Student: An aspartate sits on a strand of this target, in a site that mixes acidic residues with leucines and prolines. What does a 92-residue minibinder need to suit it? The target is a nucleotidyltransferase domain-containing protein from a Candidatus Jordarchaeia archaeon.

Target sequence: MPGLELTSEVLKRLKTFFDKIEDLDFVVVYGSFARGDSTPTSDIDLALKFHTQTNYSKVSKIIMDLAKNLQVVEDRIDLLPLQEDLPIELLFKIVRDGIFITGNHESYKKFRDKTISMYLDFKLFKEKLKLQEKYLKTLIAETSPKPQK

Starting binder: DALFREVRQKVNYLAAYQKYEDAAKAIRDGVARAKEPDKEDLRMSASVAGYGFAKRFFGKERAEEFLAEAKRVLNLSDEEVEEVRERVRRSE

Here is the predicted structure of the unmutated complex.
Amino acid sequence: MPGLELTSEVLKRLKTFFDKIEDLDFVVVYGSFARGDSTPTSDIDLALKFHTQTNYSKVSKIIMDLAKNLQVVEDRIDLLPLQEDLPIELLFKIVRDGIFITGNHESYKKFRDKTISMYLDFKLFKEKLKLQEKYLKTLIAETSPKPQK
Amino acid sequence: DALFREVRQKVNYLAAYQKYEDAAKAIRDGVARAKEPDKEDLRMSASVAGYGFAKRFFGKERAEEFLAEAKRVLNLSDEEVEEVRERVRRSE
Repeated sequence: MPGLELTSEVLKRLKTFFDKIEDLDFVVVYGSFARGDSTPTSDIDLALKFHTQTNYSKVSKIIMDLAKNLQVVEDRIDLLPLQEDLPIELLFKIVRDGIFITGNHESYKKFRDKTISMYLDFKLFKEKLKLQEKYLKTLIAETSPKPQK
Repeated sequence: DALFREVRQKVNYLAAYQKYEDAAKAIRDGVARAKEPDKEDLRMSASVAGYGFAKRFFGKERAEEFLAEAKRVLNLSDEEVEEVRERVRRSE
């Protein structure tokens, strides 16, 4: 059975839907749906930046209303409220794959630029740790006690 | 169903922060609130949601950490653990 695809019509429907939600700074679609490599059972991954603090009931209602709008089951929608303290690996995947839907584009651009900068720092740190780990494993092997007998 | 949706959303949110024990406890608490015929479906579908989120965005090792917490907190059998993995694989 054909699944929902990210077309210009779907993008317009998403924009129209989210424009009605006053508390949104910006909305981004990401993941396989944004990349165009989704399957009929793949989730629709959405990241929403709110101006004010959100809660599970507010997010739940948005999911319900969007599922009705897109004519998909609610399980197909993953909606993530964006916060800067989310793990950088996740934030990077959002901006790497992300397609801006609606809201304050300059706010999204600042978020994206900051996320990319932080992710590059994280990658450099991770690479340094891999080199240190490899060195330590070599050192431990070379300094392990030899049997006396 | 509103309960399923809220539990799934809470699990995904906690998994996004890599708070896997808290995510498993959120499933347990949701299962306790569910009607008896719904308990197994909620327990499994929310476990699938948490494992799937962790795998998509943090990789298999982090997803296995979530699944270990879910197994312990929810008393998943070895067969149920494998079913969680398989359901996520089918949706990829």

Tutor: That aspartate is the target's Asp78, and the binder faces the site mainly with helices 1 and 3. All the structures here are computed, and each outcome comes from comparing predicted interfaces, with nothing measured.

Student: The first trial is S91Q, in the binder's helix 5. Ser91 only grazes the target's Thr39, Thr41 and Ser42. Does a longer side chain matter?

Tutor: Predicted binding is about the same, so serine stays. Glutamine brushes the same residues just as lightly, which suggests it finds nothing more to hold at this edge.

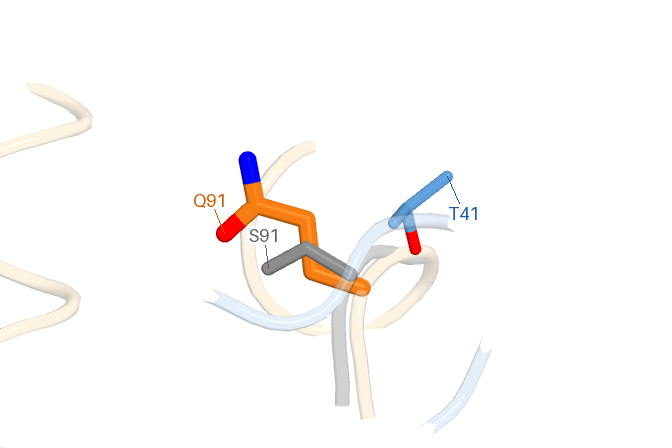
S91Q beside the target's Thr41, with the old side chain in gray, the new one in orange and the target's residues in blue. Each close-up shows one of several predicted models, with close polar atoms joined by dashes; the text follows the consensus of the predictions, so the two can differ.

Student: What about R5A, in helix 1? Arg5 forms a salt bridge with the target's Glu74, hydrogen-bonds to Ser60 and lies against Ile63 and Met64.

Tutor: It is predicted to bind better and becomes the best design so far. Ala5 hardly reaches Ser60 and Met64. Elsewhere, the binder's Asn12 and Phe53 settle against the target's Asp78, while Arg8 loses its salt bridge there and hydrogen bonds to the target's Gln83 disappear. The benefit may come from that resettling, though the contacts don't clearly explain it.

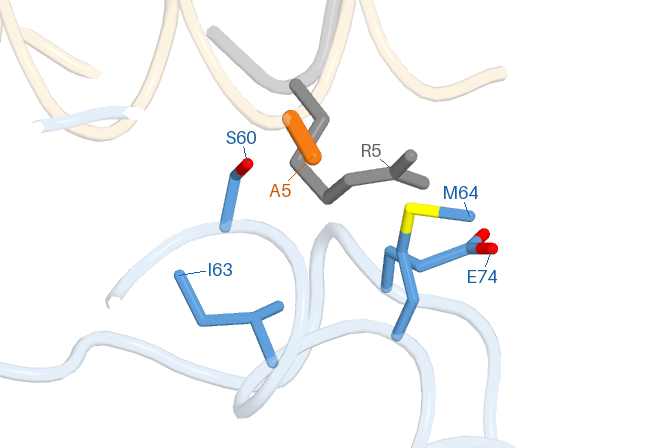
R5A with the target's Ser60, Ile63, Met64 and Glu74.

Student: In helix 3, Phe57 rests against the target's Tyr30, Asp45 and Leu90, and its backbone hydrogen-bonds to Lys93. How does F57K fare?

Tutor: The modelled interaction gets weaker, so the substitution is set aside. Lys57 forms salt bridges with the target's Asp45 and Asp78 and a hydrogen bond to Tyr30, but the binder's Arg8, Gln9 and Asn12 all lose some packing. In this design, the new charge pairs apparently don't repay the loosening along helix 1.

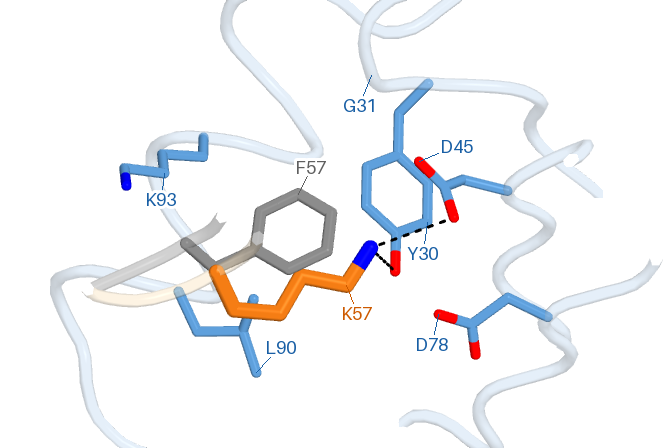
F57K among the target's Tyr30, Asp45, Asp78, Leu90 and Lys93.

Student: Ala16, in helix 1, is just within reach of the target's Leu80, Leu86, Pro87 and Leu90. What does A16H do?

Tutor: This variant is expected to be a far weaker binder. It has no reliable placement on the target, so I can't describe new contacts. Perhaps the ring can't be accommodated with the surrounding binder side chains as they are.

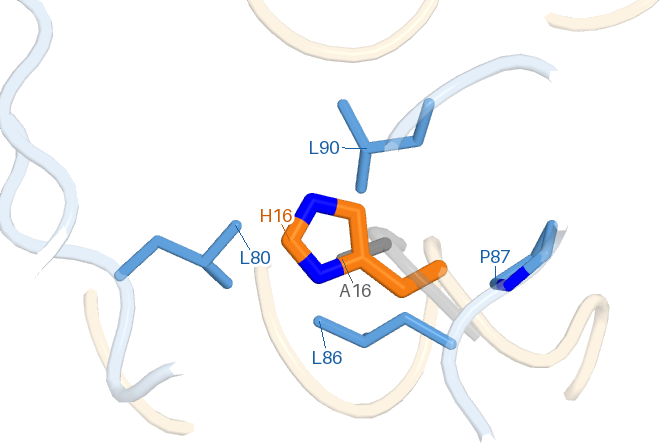
A16H laid onto the earlier design's pose, near the target's Leu80, Leu86, Pro87 and Leu90.

Student: And F58K? Phe58, in helix 3, leans on the target's Pro87 and Leu90.

Tutor: That is expected to reduce affinity sharply, and the binder's position becomes uncertain. Proline and leucine offer a nonpolar surface, which probably suits an aromatic ring much better than a charged group.

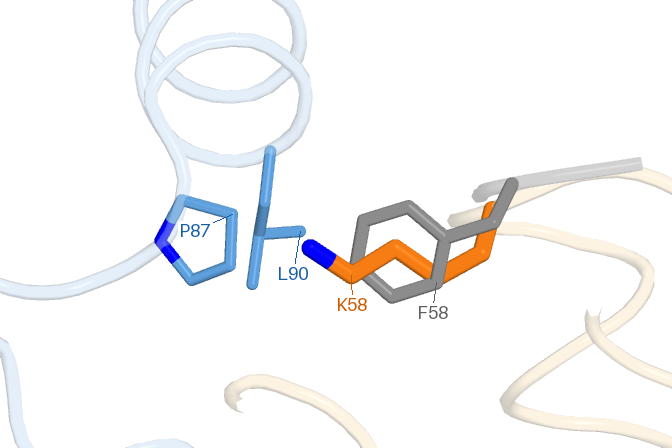
F58K overlaid on the earlier design's pose, by the target's Pro87 and Leu90.

Student: Lys10, in helix 1, lies along the target's Tyr56. What happens with K10P?

Tutor: The design is predicted to bind far more weakly, with no trustworthy bound arrangement. Proline lacks the backbone amide hydrogen that a helix uses, so it likely distorts helix 1 as well as removing the lysine's contact.

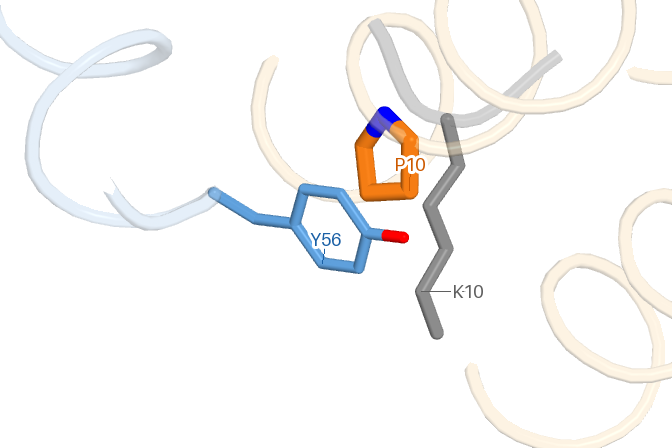
K10P next to the target's Tyr56.

Student: E92R reverses the charge of the binder's terminal residue, where Glu92 just skims the target's Thr39. What follows?

Tutor: It is predicted to bind worse. Arg92 makes only glancing contact with the target's Thr39, Ser42 and Asp43, forming no salt bridge, while the binder's Gln9, Asn12 and Phe53 lose packing. Those distant losses may be the cost, but how they arise is unclear.

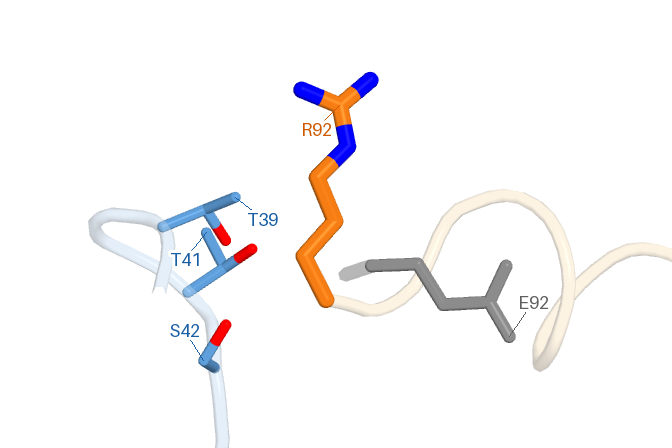
E92R near the target's Thr39, Thr41 and Ser42.

Student: Back at the binder's Phe58, against the target's Pro87 and Leu90, what about the uncharged substitution F58N?

Tutor: The modelled interaction gets much weaker, and no dependable pose emerges. Since lysine and asparagine both do badly, losing the nonpolar ring is a likelier cause than charge alone. Phe58 stays.

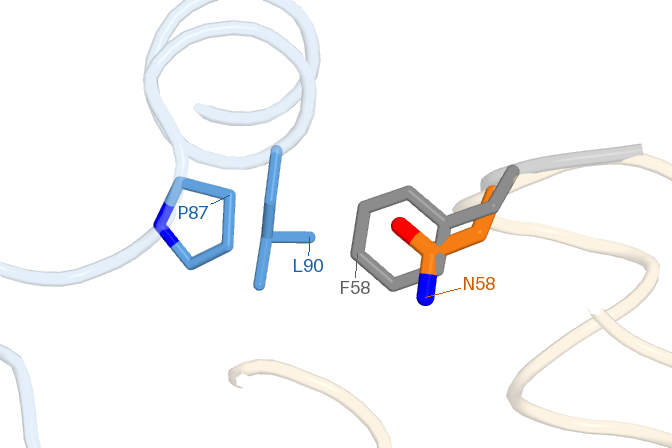
F58N placed on the earlier design's pose, with the target's Pro87 and Leu90.

Student: A16M puts a flexible, nonpolar side chain where Ala16 lightly meets the target's leucines and Pro87. How does that go?

Tutor: Much worse binding is predicted, and the binder can't be placed with confidence. Methionine matches leucine chemically, so, as with histidine, I suspect the interface as it stands has trouble taking extra bulk there.

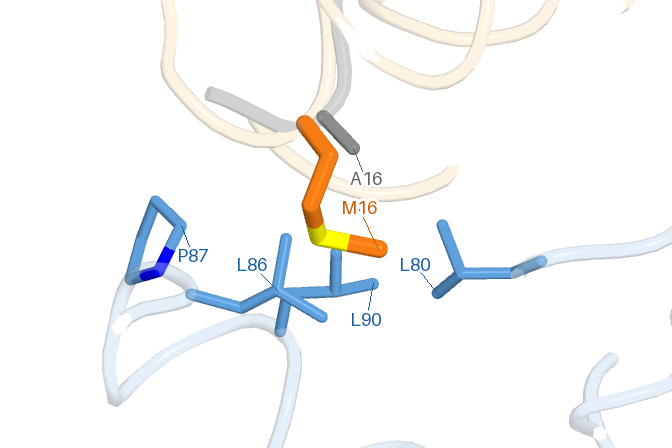
A16M superimposed on the earlier design's pose, beside the target's Leu80, Leu86, Pro87 and Leu90.

Student: Tyr17, in helix 1, hydrogen-bonds to the target's Asp85 and presses against both it and Leu86. What does Y17A give?

Tutor: It is expected to enhance affinity, and it joins R5A in the best design so far. Ala17 only brushes that target loop, but the binder's Tyr13 now reaches the target's Leu86, and Phe57 meets the target's Gly31. Removing the large ring plausibly lets other side chains sit closer.

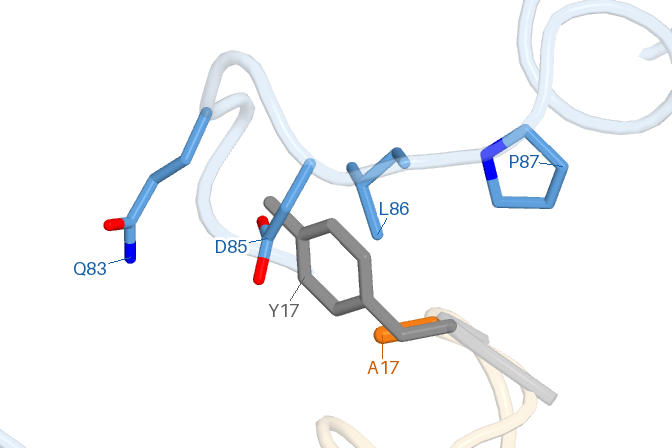
Y17A with the target's Gln83, Asp85, Leu86 and Pro87.

Student: Glu6, in the binder's helix 1, sits against the target's Tyr56. How does E6Y turn out?

Tutor: A far weaker binder is expected, so glutamate stays. The variant has no reliable pose to explain why. The rigid ring might crowd the target's helix instead of stacking on Tyr56.

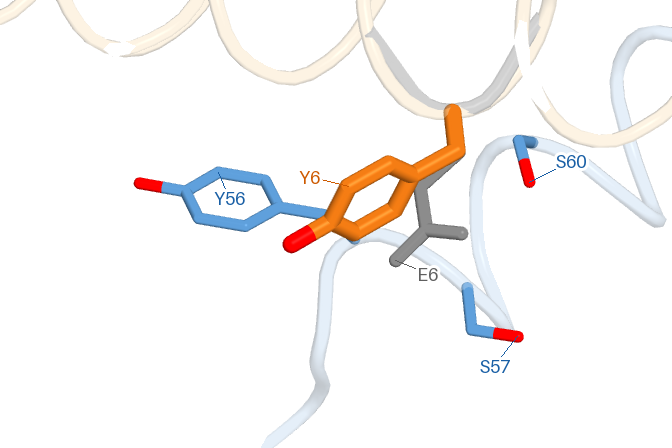
E6Y laid onto the earlier design's pose, by the target's Tyr56, Ser57 and Ser60.

Student: Also in helix 1, Gln9 contacts the target's Tyr56, Val59 and Ile63 and hydrogen-bonds to the backbone of Leu79. What about Q9A?

Tutor: The design is predicted to bind more tightly, so Q9A is carried forward. Ala9 keeps only the contact with Val59, while the binder's Ala5 comes to rest on the target's Ser60. A small residue that favors helices may let helix 1 nestle against the target's helix.

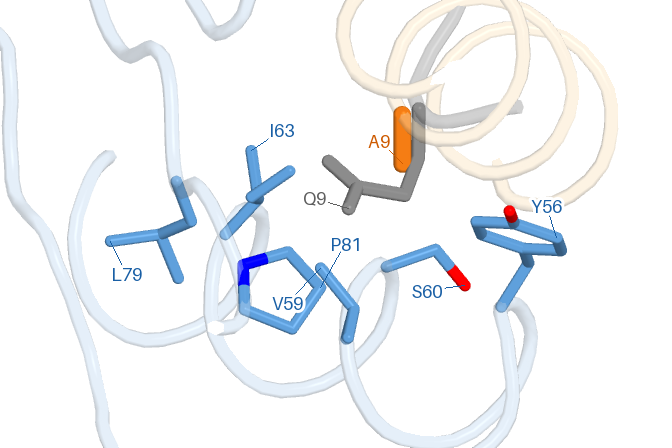
Q9A among the target's Tyr56, Val59, Ser60, Ile63 and Leu79.

Student: Next is A5R+A16H+F57K. The binder's Ala5 touches the target's Ser60 and Met64, and Ala16 still grazes the target's leucines and Pro87. Phe57 meets the target's Tyr30, Gly31, Asp45 and Leu90, with its backbone bonded to Lys93. What is the outcome?

Tutor: The modelled interaction gets stronger, making this the best design so far. Arg5 regains its salt bridge with the target's Glu74. His16 hydrogen-bonds to the target's Asp78 and lies against Leu80 and Leu90, while Lys57 pairs with the target's Asp43, Asp45 and Asp78. Earlier, A16H alone was far worse and F57K alone was worse. Perhaps removing the binder's Phe57 ring makes room for histidine, which takes over the contact with Leu90. But the binder has also acquired Ala9 and Ala17 since then, and no single substitution can be credited.

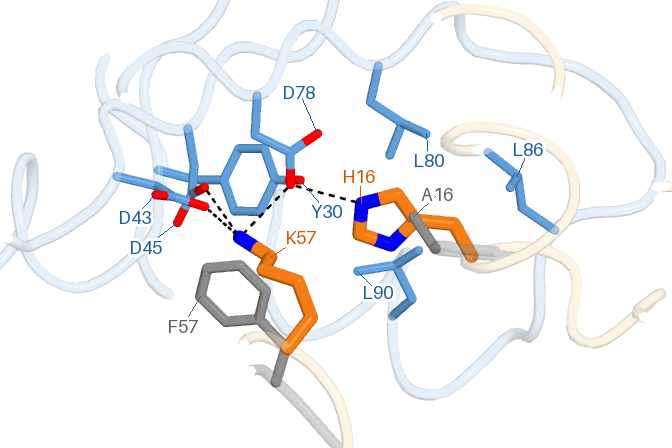
A16H+F57K with the old binder laid onto the new pose, among the target's Asp43, Asp45, Asp78, Leu80 and Leu90.

Student: Arg8, in helix 1, now forms salt bridges with the target's Glu74 and Asp75. What does R8Y do?

Tutor: It is expected to reduce affinity, so arginine is kept. Tyr8 finds no stable partner, and the binder shifts: its Arg5 and Glu6 lose packing, and its Tyr13 meets the target's Thr54 and Asn55. The positive charge probably helps hold helix 1 in place.

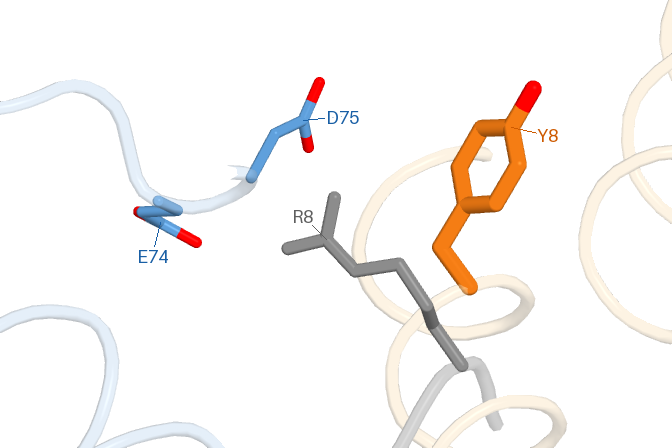
R8Y beside the target's Glu74 and Asp75.

Student: And H16G? The binder's His16 hydrogen-bonds to the target's Asp78 and rests on Leu80 and Leu90.

Tutor: That variant is predicted to bind far worse. Gly16 scarcely reaches the target's Leu80 and Leu86, and the binder shifts again, with its Arg5 and Glu6 losing contacts. Histidine seems to anchor this arrangement, and glycine's flexibility may also weaken the helix.

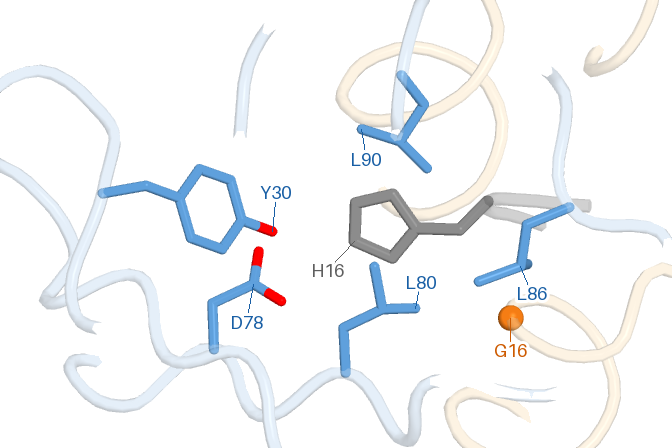
H16G with the target's Asp78, Leu80, Leu86 and Leu90.

Student: Which design is best overall?

Tutor: The one carrying Q9A+A16H+Y17A+F57K, with the original Arg5 restored. It is predicted to bind far better than the starting binder, with a confidently modelled interface.

Final binder: DALFREVRAKVNYLAHAQKYEDAAKAIRDGVARAKEPDKEDLRMSASVAGYGFAKRKFGKERAEEFLAEAKRVLNLSDEEVEEVRERVRRSE

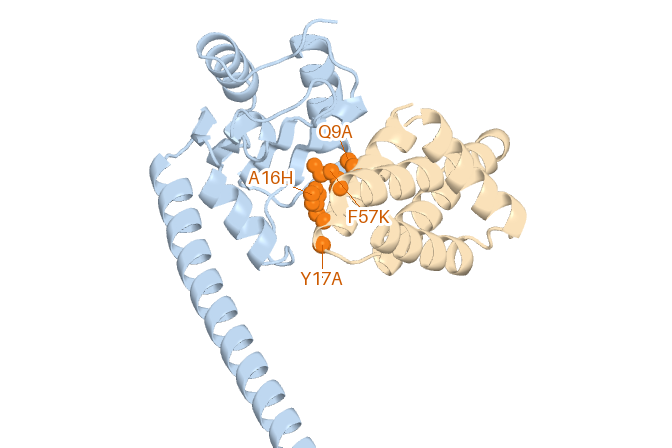
The whole final complex, with the target pale blue, the binder pale orange and the side chains that differ from the start as orange spheres.

Student: So what does this target want from a binder?

Tutor: The predictions favor positive side chains facing its acidic residues: the binder's Arg8 at Glu74 and Asp75, and its Lys57 at Asp43, Asp45 and Asp78. They favor the binder's His16 bridging the target's Asp78 and the nearby leucines, but His16 and Lys57 did well only in a design containing both. Small residues suit binder positions 9 and 17, on either side of Tyr13, which lies broadly across the target.

They disfavor proline at binder position 10, tyrosine at 6 or 8, glycine at 16, and bulk added at 16 on its own. Polar replacements for the binder's Phe58 did very badly too, so keeping that ring is prudent, although it is not among the final design's main contacts.